Edits to an antibody Fv against a glutaredoxin domain-containing protein

A tryptophan just ahead of a Cys-Ala-Val-Cys motif is the most distinctive residue of this site, on a glutaredoxin domain-containing protein from Candidatus Marinimicrobia. All structures and binding effects described here are computed estimates, and only experiments could confirm them.

Target: MKHLEIYTAEWCAVCLALKKMLEHEKIPYTEIDVTKKDNYKEFLYEKTGYWGTPGIVLDDKPLRGGFPELARLIHQGYFREKKED

Starting Fv: VH: EVQLVESGPALVKPTQTLTLTCSFSGFSLSDGLVIISWIRQPPGKALEWLALILTVGDFDYITYSSSLKTRLTISKDTSKSQVVLTMTNMDPVDTATYYCARLIFGYYYDDNGEDLWGRGTLVTVSS VL: QPVLTQPPSASGTPGQRVTISCSGSSSNIRYTEISWYQQVPGTAPKLLIYGNDIRPSGVPDRFSGSKSATSASLAISGLQSEDEADYYCAAWVETKGTFLVFGGGTKLTVL

Predicted complex (target, then binder):
Amino acid sequence: MKHLEIYTAEWCAVCLALKKMLEHEKIPYTEIDVTKKDNYKEFLYEKTGYWGTPGIVLDDKPLRGGFPELARLIHQGYFREKKED
Amino acid sequence: EVQLVESGPALVKPTQTLTLTCSFSGFSLSDGLVIISWIRQPPGKALEWLALILTVGDFDYITYSSSLKTRLTISKDTSKSQVVLTMTNMDPVDTATYYCARLIFGYYYDDNGEDLWGRGTLVTVSS
Amino acid sequence: QPVLTQPPSASGTPGQRVTISCSGSSSNIRYTEISWYQQVPGTAPKLLIYGNDIRPSGVPDRFSGSKSATSASLAISGLQSEDEADYYCAAWVETKGTFLVFGGGTKLTVL
Repeated sequence: MKHLEIYTAEWCAVCLALKKMLEHEKIPYTEIDVTKKDNYKEFLYEKTGYWGTPGIVLDDKPLRGGFPELARLIHQGYFREKKED
Repeated sequence: EVQLVESGPALVKPTQTLTLTCSFSGFSLSDGLVIISWIRQPPGKALEWLALILTVGDFDYITYSSSLKTRLTISKDTSKSQVVLTMTNMDPVDTATYYCARLIFGYYYDDNGEDLWGRGTLVTVSS
Repeated sequence: QPVLTQPPSASGTPGQRVTISCSGSSSNIRYTEISWYQQVPGTAPKLLIYGNDIRPSGVPDRFSGSKSATSASLAISGLQSEDEADYYCAAWVETKGTFLVFGGGTKLTVL
């Protein structure tokens, strides 16, 4: 069970790169746009453990290491179905 | 040891196409998320971002400075550990030191967050 | 194209604290990460701060960064003569393909 939530904002370059990667890898995700949210910094910290975007939550837990860690997991096949011998 | 080295012509005539190669060692474009960028600096002036390529597995994201995008092409050769920048229709105002760099972004890089810059290569555009 | 505005120069005497500002003018840098670079004349830029306030390994703790919604600051405490350099902020701001923007640079003189 791999449920991915990303917390994004307008004009965030890193957010755009993250979305492009996920779409290319065909990894489904839920996007939470914080652009107009009052107290967005406190909201982000509570949800993601970080004060800024992009915020990444994987399987209901903030992803320690953020975008680079997500990229590492994708590279290692974390989101691919296991191939049985 | 990790390093990047820019190579290309030192002198280019107006209207010619510039091709610069960034050769790197000590890491691979296959090492998770890698960002290679070209940045230039005219003599005595500010740094100007030109282009980047972001790689993850078989995903490539390429983007260019909006003011220069019609003149720029960036490409990679993973097996040669190279990234190449092509810039068309050179003009004397394009005289600058050209850098390649492996960049980091965001606050997700813990104790290993650092970028690496080549020493730069001066390209003079003159008739 | 987005613009980051820095004062063209700054100065201080050894031991003082100096701040260098970086503000957005035509871009919304509210949600972006700011980096700071030091460039000693004749050399490539060196990363001082990334992620608004994080120091890479090997950067002295007298360098610090902060960011508000529309601006960022680099602070240098205990100013030393080797801090005389050009300083650039950079922002990861996306507009129409542009992805990274540098400020105009600040020349710091140590008196």

Binder residues are marked VH or VL and numbered sequentially along each chain; all other residues belong to the target. Each variant is built on and compared with the parent, the best design up to that point.

(1) VL T95I replaces a CDR-L3 threonine that only grazes Trp11. The variant is level with the parent in silico. The isoleucine and neighboring VL Val93 both rest against Trp11, but the added nonpolar contact brings no evident gain.

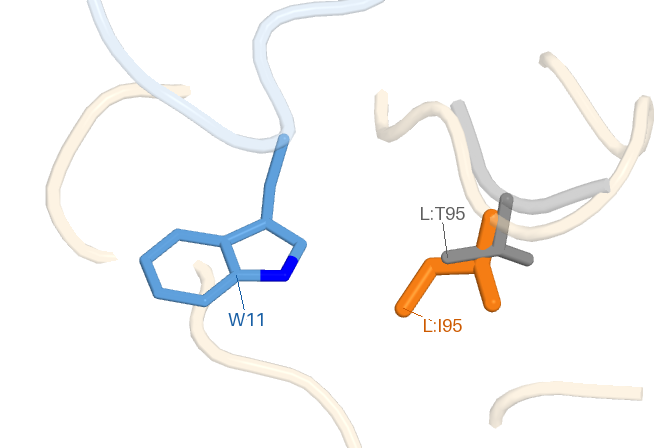
VL T95I beside Trp11, with the old side chain gray, the new one orange and target residues blue. Here and below, any dashes link polar atoms that lie close in one sampled model; some don't hold up in repeat predictions, and the text doesn't count them.

(2) VH L33K + VH Y108F + VL E94D alters three loops. VH Leu33 touches Phe67 and Ala71; VH Tyr108 lies along Pro54, Gly65, Gly66 and Pro68, hydrogen-bonding to the Pro54 backbone. VL Glu94 touches Ala13 and Leu16 and bonds to Trp11, backbone to backbone. The combination is expected to hurt severely. The Fv repositions, leaving the lysine disengaged, the phenylalanine on Gly52 and the aspartate just brushing Leu16. A charge facing a nonpolar patch and the lost tyrosine hydroxyl are both plausible causes.

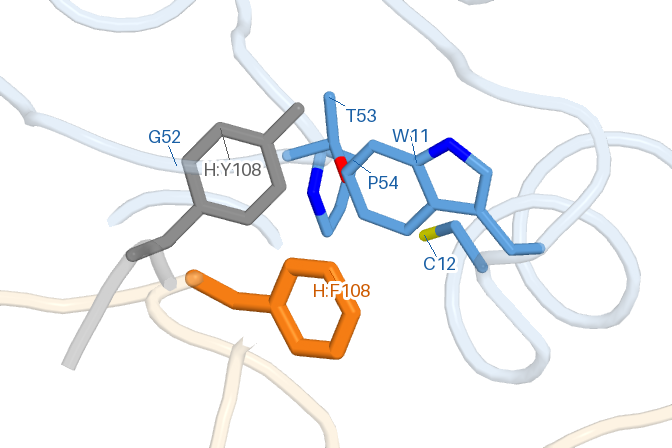
VH Y108F near Trp11, Cys12, Gly52, Thr53 and Pro54, with the old binder overlaid on the new pose.

(3) VL N28W enlarges a CDR-L1 residue at the edge of Trp11. No appreciable change is expected. The new ring meets Trp11 while VL Tyr31 loses its backbone hydrogen bond to Thr53, so gain and loss may cancel.

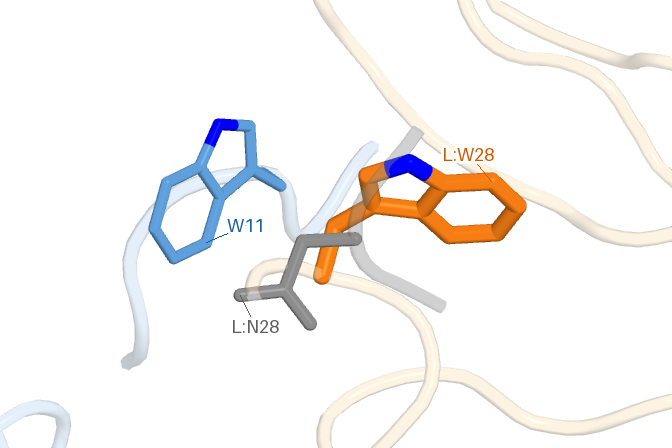
VL N28W next to Trp11.

(4) VH Y61E + VH F105M + VH Y107F edits CDR-H2 and CDR-H3. VH Tyr61 leans on Lys20, VH Phe105 covers Val14 and Phe67, and VH Tyr107 touches Tyr50 and Gly52, hydrogen-bonding to the latter's backbone. This variant underperforms badly in silico. In an altered pose, the glutamate forms a salt bridge with Lys20, the methionine reaches Ala13 and Val14, and the phenylalanine moves to Val14. The salt bridge apparently cannot repay the lost aromatic contacts, though no edit can be singled out.

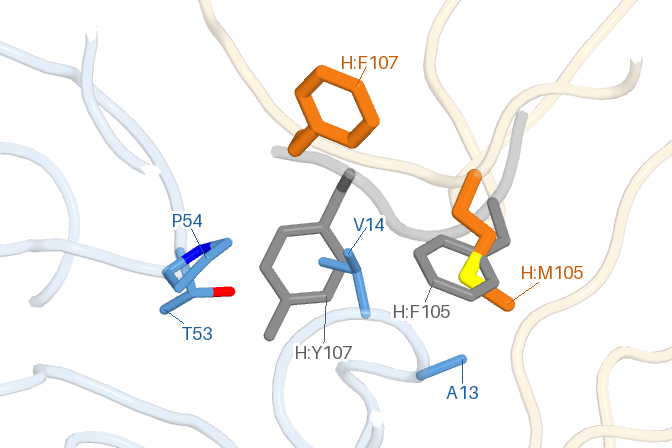
VH Y107F and VH F105M near Ala13, Val14, Thr53 and Pro54, with the old binder overlaid on the new pose.

(5) VH Y61F + VH Y107V + VL E33R revisits the same two tyrosines and reverses a CDR-L1 charge lying loosely by Val14 and Thr53. Together the edits are expected to hurt. The phenylalanine spreads over Leu16, Ala17 and Lys20, the valine meets Val14, and the arginine skims Trp51 and Gly52. VL Arg30 and VL Tyr31 lose contacts, so a loosened CDR-L1 may contribute.

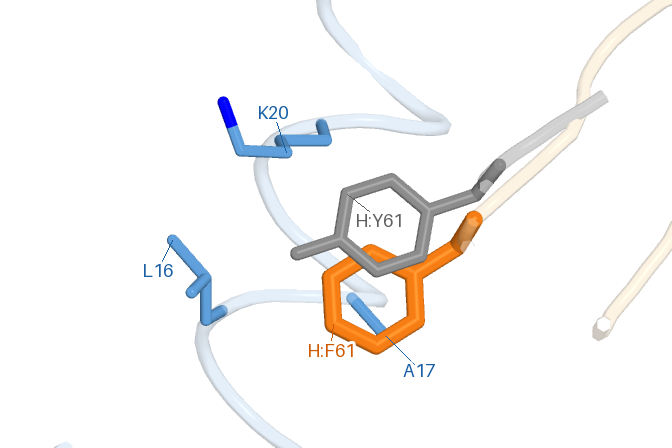
VH Y61F against Leu16, Ala17 and Lys20.

(6) VH G57A + VH N112D + VL N28V changes two residues with no stable target contact, in CDR-H2 and CDR-H3, and the asparagine bordering Trp11. The variant outperforms in silico and becomes the parent. Of the new residues, only the alanine engages the target, at Ala71. The Fv resettles, bringing VH Leu54 onto Val14 and Ala17 and moving VH Val56 from Met21 and Ala71 to Phe67. A better nonpolar fit may explain the gain, which belongs to the three edits jointly.

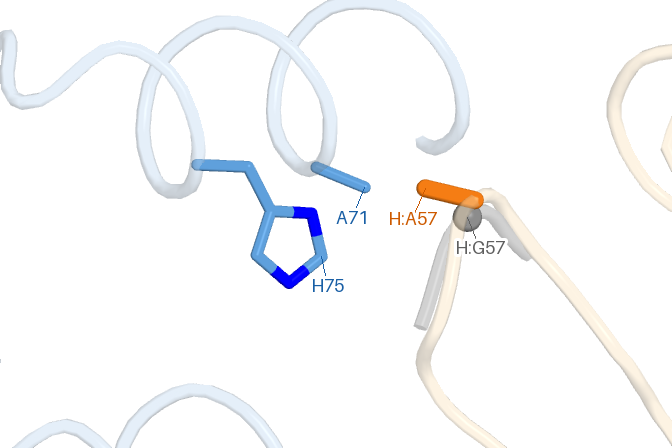
VH G57A near Ala71 and His75, with the old binder overlaid on the new pose.

(7) VL E94K reverses a CDR-L3 charge that now lies only loosely against Glu10 and Leu16. This edit is expected to help and is carried forward. The lysine settles against Glu10, and VH Val56 regains Ala71, although VH Phe105 leaves Cys12. No salt bridge appears, but replacing an acid near Glu10 with a base probably relieves repulsion.

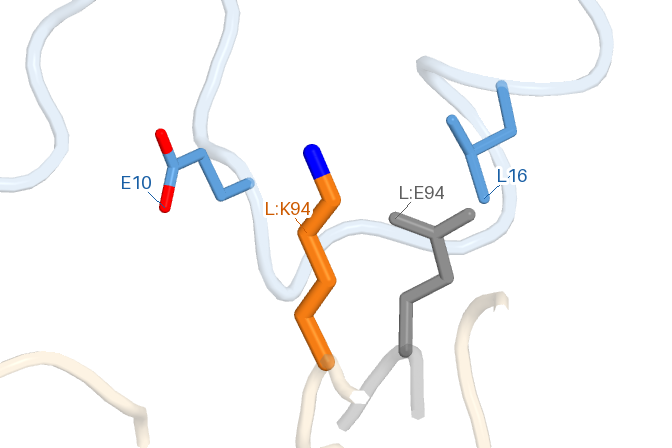
VL E94K beside Glu10 and Leu16.

(8) VH L54Y replaces the CDR-H2 leucine seated on Val14 and Ala17. In silico, it underperforms by a wide margin. The tyrosine only grazes Ala17, the Fv is displaced, and VH Phe59 slides from Lys20 and Met21 to His24. The ring seems too bulky for a close fit against this helix.

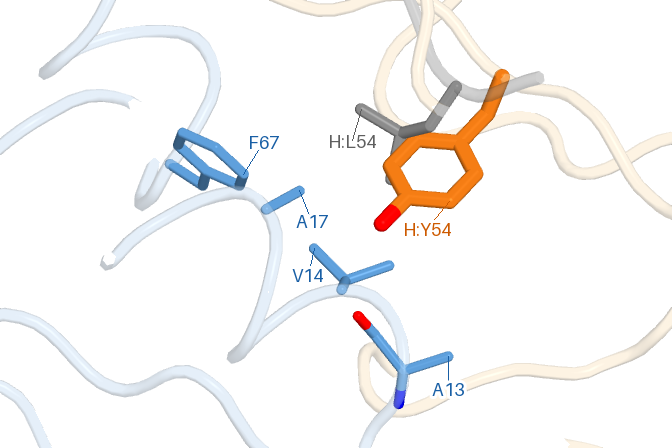
VH L54Y near Ala13, Val14, Ala17 and Phe67.

(9) VL F99D changes a CDR-L3 phenylalanine that touched Ala13 and Ala17 at the start but has no lasting contact in the parent. The variant outperforms in silico and takes over as parent. The aspartate also stays off the target. Elsewhere, VL Arg30 forms a salt bridge with Asp38, VL Thr98 hydrogen-bonds to the Trp11 backbone, and VH Tyr109 reaches Tyr50. The benefit is presumably indirect, perhaps through loop conformation.

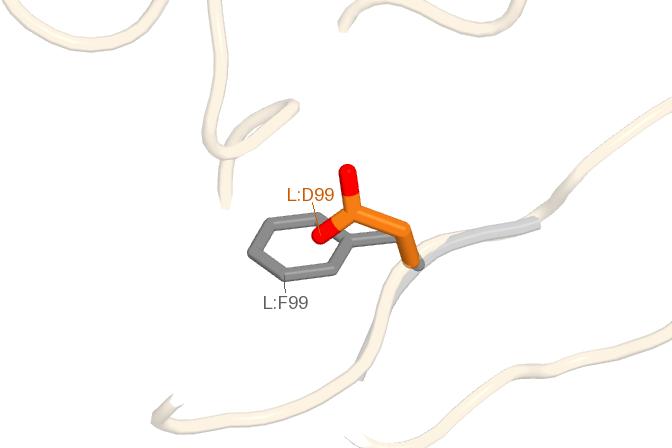
VL F99D, with no target residue near enough to draw.

(10) VH L54I swaps the leucine on Val14 and Ala17 for its isomer. The edit is expected to be neutral. Isoleucine keeps those contacts and adds Ala13, suggesting that an aliphatic side chain of this size fits with either branching.

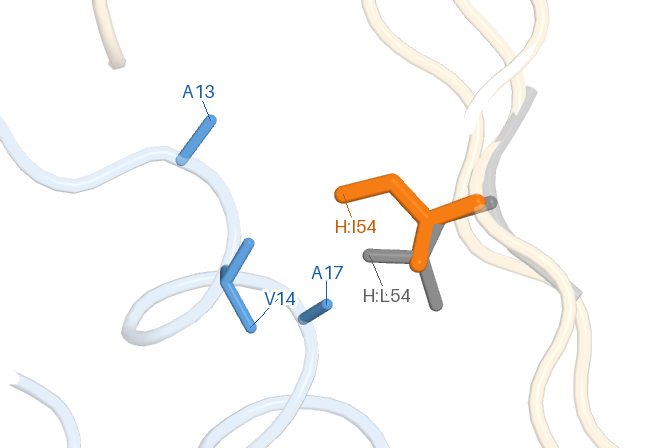
VH L54I against Ala13, Val14 and Ala17.

(11) VH Y109L removes a CDR-H3 ring that spans Tyr50, Gly65, Gly66 and Pro68, at a residue hydrogen-bonded to the Phe67 backbone. Variant and parent perform about equally in silico. The leucine holds no stable contact, so the contacts do not explain this tolerance.

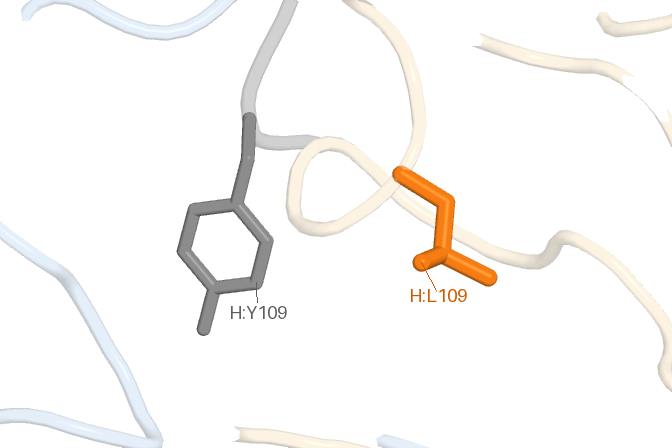
VH Y109L, with the old binder overlaid on the new pose and no target residue near enough to draw.

(12) VH L54F puts a ring without a hydroxyl in place of the leucine on Val14 and Ala17. It underperforms in silico. The phenylalanine keeps Ala17 but loses Val14. Read alongside the tyrosine and isoleucine variants, this suggests that ring shape is itself a poor fit, with the hydroxyl possibly adding to the cost.

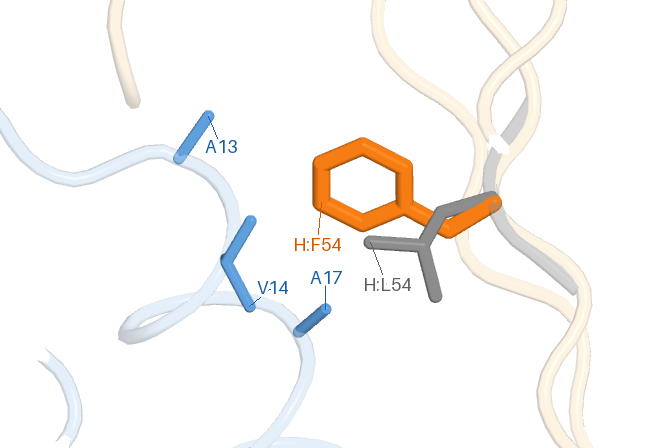
VH L54F near Ala13, Val14 and Ala17.

(13) VH L33S + VH L54F + VL G97L combines that substitution with edits to VH Leu33, now on Phe67 and Pro68, and a CDR-L3 glycine skirting Glu10 and Leu16. The set is expected to hurt greatly. The phenylalanine reaches Val14, Ala17 and Phe67, but the serine only brushes Pro68 and the new leucine is disengaged. VL Thr98 also loses its hydrogen bond to Trp11. Since the penalty exceeds that of VH L54F alone, lost nonpolar cover, lost glycine flexibility or both probably contribute.

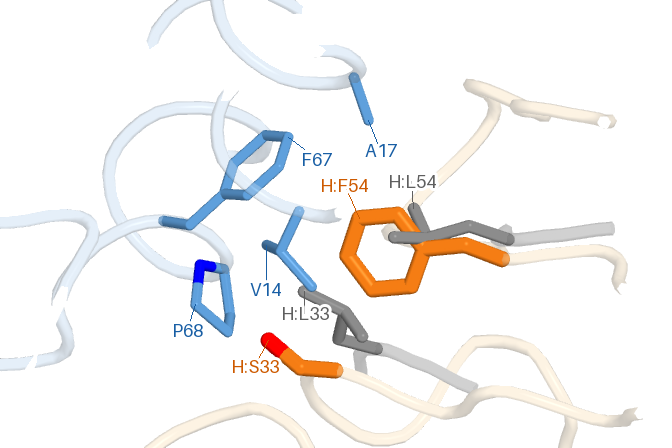
VH L54F and VH L33S near Val14, Ala17, Phe67 and Pro68.

(14) VL Y31F removes the hydroxyl from a CDR-L1 tyrosine that rests on Thr35 and Lys36 and hydrogen-bonds to Trp11 through its own backbone. Little difference is expected. Phenylalanine preserves these interactions, none of which appears to need the hydroxyl.

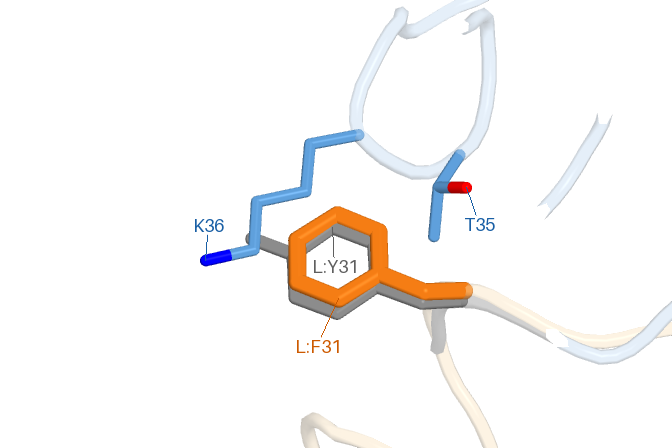
VL Y31F against Thr35 and Lys36.

(15) VH F59D exchanges the CDR-H2 ring covering Lys20 and Met21 for an acid. The exchange is expected to hurt. Aspartate makes no lasting contact, even with Lys20, and VH Val56 loses Ala71. This surface seems to favor cover for the methionine and the lysine's hydrocarbon stem over an opposite charge.

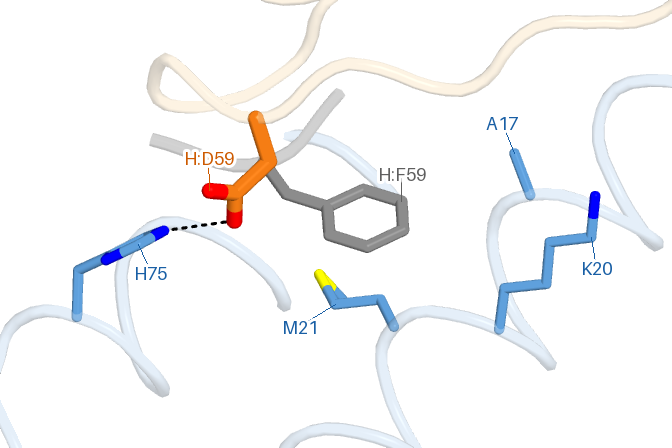
VH F59D near Ala17, Lys20, Met21 and His75.

(16) VH Y107F, this time alone, edits a tyrosine that now touches only Gly52. The variant matches the parent in silico. Phenylalanine keeps Gly52 and adds Trp51. The hydroxyl looks dispensable in this pose, which need not hold for the starting pose edited in variant 4.

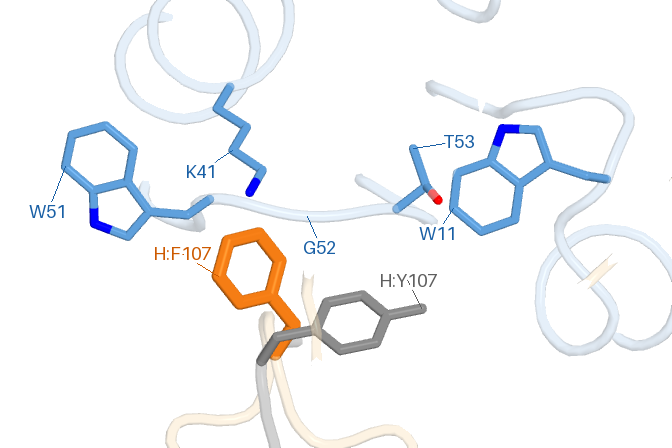
VH Y107F near Trp11, Lys41, Trp51, Gly52 and Thr53.

(17) VH L33Y enlarges the CDR-H1 leucine on Phe67 and Pro68. The result underperforms in silico. Tyrosine keeps Pro68 but trades Phe67 for Val14, while VH Val56 loses Ala71 and VH Tyr108 loses Pro54. The larger side chain may unsettle its neighbors; like lysine and serine here, it fails to hold Phe67.

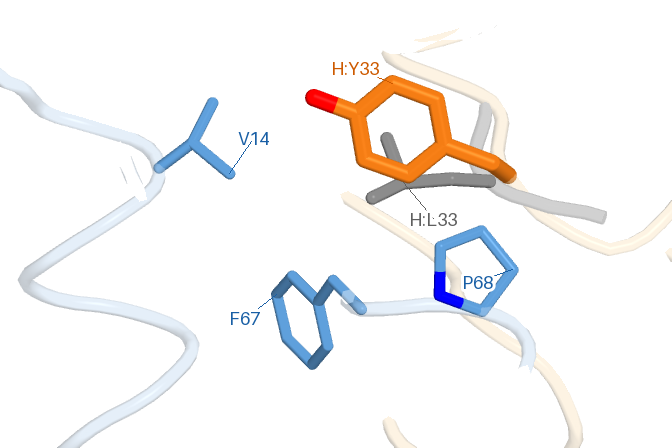
VH L33Y near Val14, Phe67 and Pro68.

The best design overall is variant 9, carrying VH G57A + VH N112D + VL N28V + VL E94K + VL F99D. It far outperforms the starting Fv in silico, and its interface is predicted with confidence.

Final Fv: VH: EVQLVESGPALVKPTQTLTLTCSFSGFSLSDGLVIISWIRQPPGKALEWLALILTVADFDYITYSSSLKTRLTISKDTSKSQVVLTMTNMDPVDTATYYCARLIFGYYYDDDGEDLWGRGTLVTVSS VL: QPVLTQPPSASGTPGQRVTISCSGSSSVIRYTEISWYQQVPGTAPKLLIYGNDIRPSGVPDRFSGSKSATSASLAISGLQSEDEADYYCAAWVKTKGTDLVFGGGTKLTVL

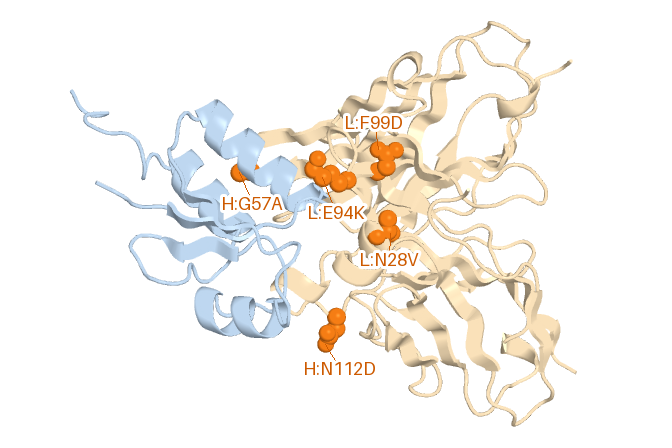
The final complex, with the target pale blue, the binder pale orange and side chains that differ from the start as orange spheres.

The predictions favor close nonpolar cover of the target's helices: leucine or isoleucine at VH 54 on Val14 and Ala17, leucine at VH 33 on Phe67 and Pro68, and phenylalanine at VH 59 on Lys20 and Met21. VH Val56 and VH Ala57 cover Ala71, while VH Tyr61, VH Phe105 and VH Tyr108 supply aromatic contacts, although none of these is tested alone. Around Trp11, the favored design has backbone hydrogen bonds involving VL Tyr31 and VL Thr98, lysine at VL 94 beside Glu10, and aspartate at VL 99, which seems to act indirectly. Salt bridges from VL Arg30 to Asp38 and from VL Asp53 to Lys41 complete the VL side.

Phenylalanine serves as well as tyrosine at VL 31 and VH 107, and VH 109 tolerates leucine. Extra bulk against Trp11 brings no predicted gain on the starting design. The predictions disfavor rings at VH 54, tyrosine at VH 33 and an acid at VH 59. On the weaker evidence of combined edits, they also argue against polar residues at VH 33 and against trading the VH 61 ring for a salt bridge.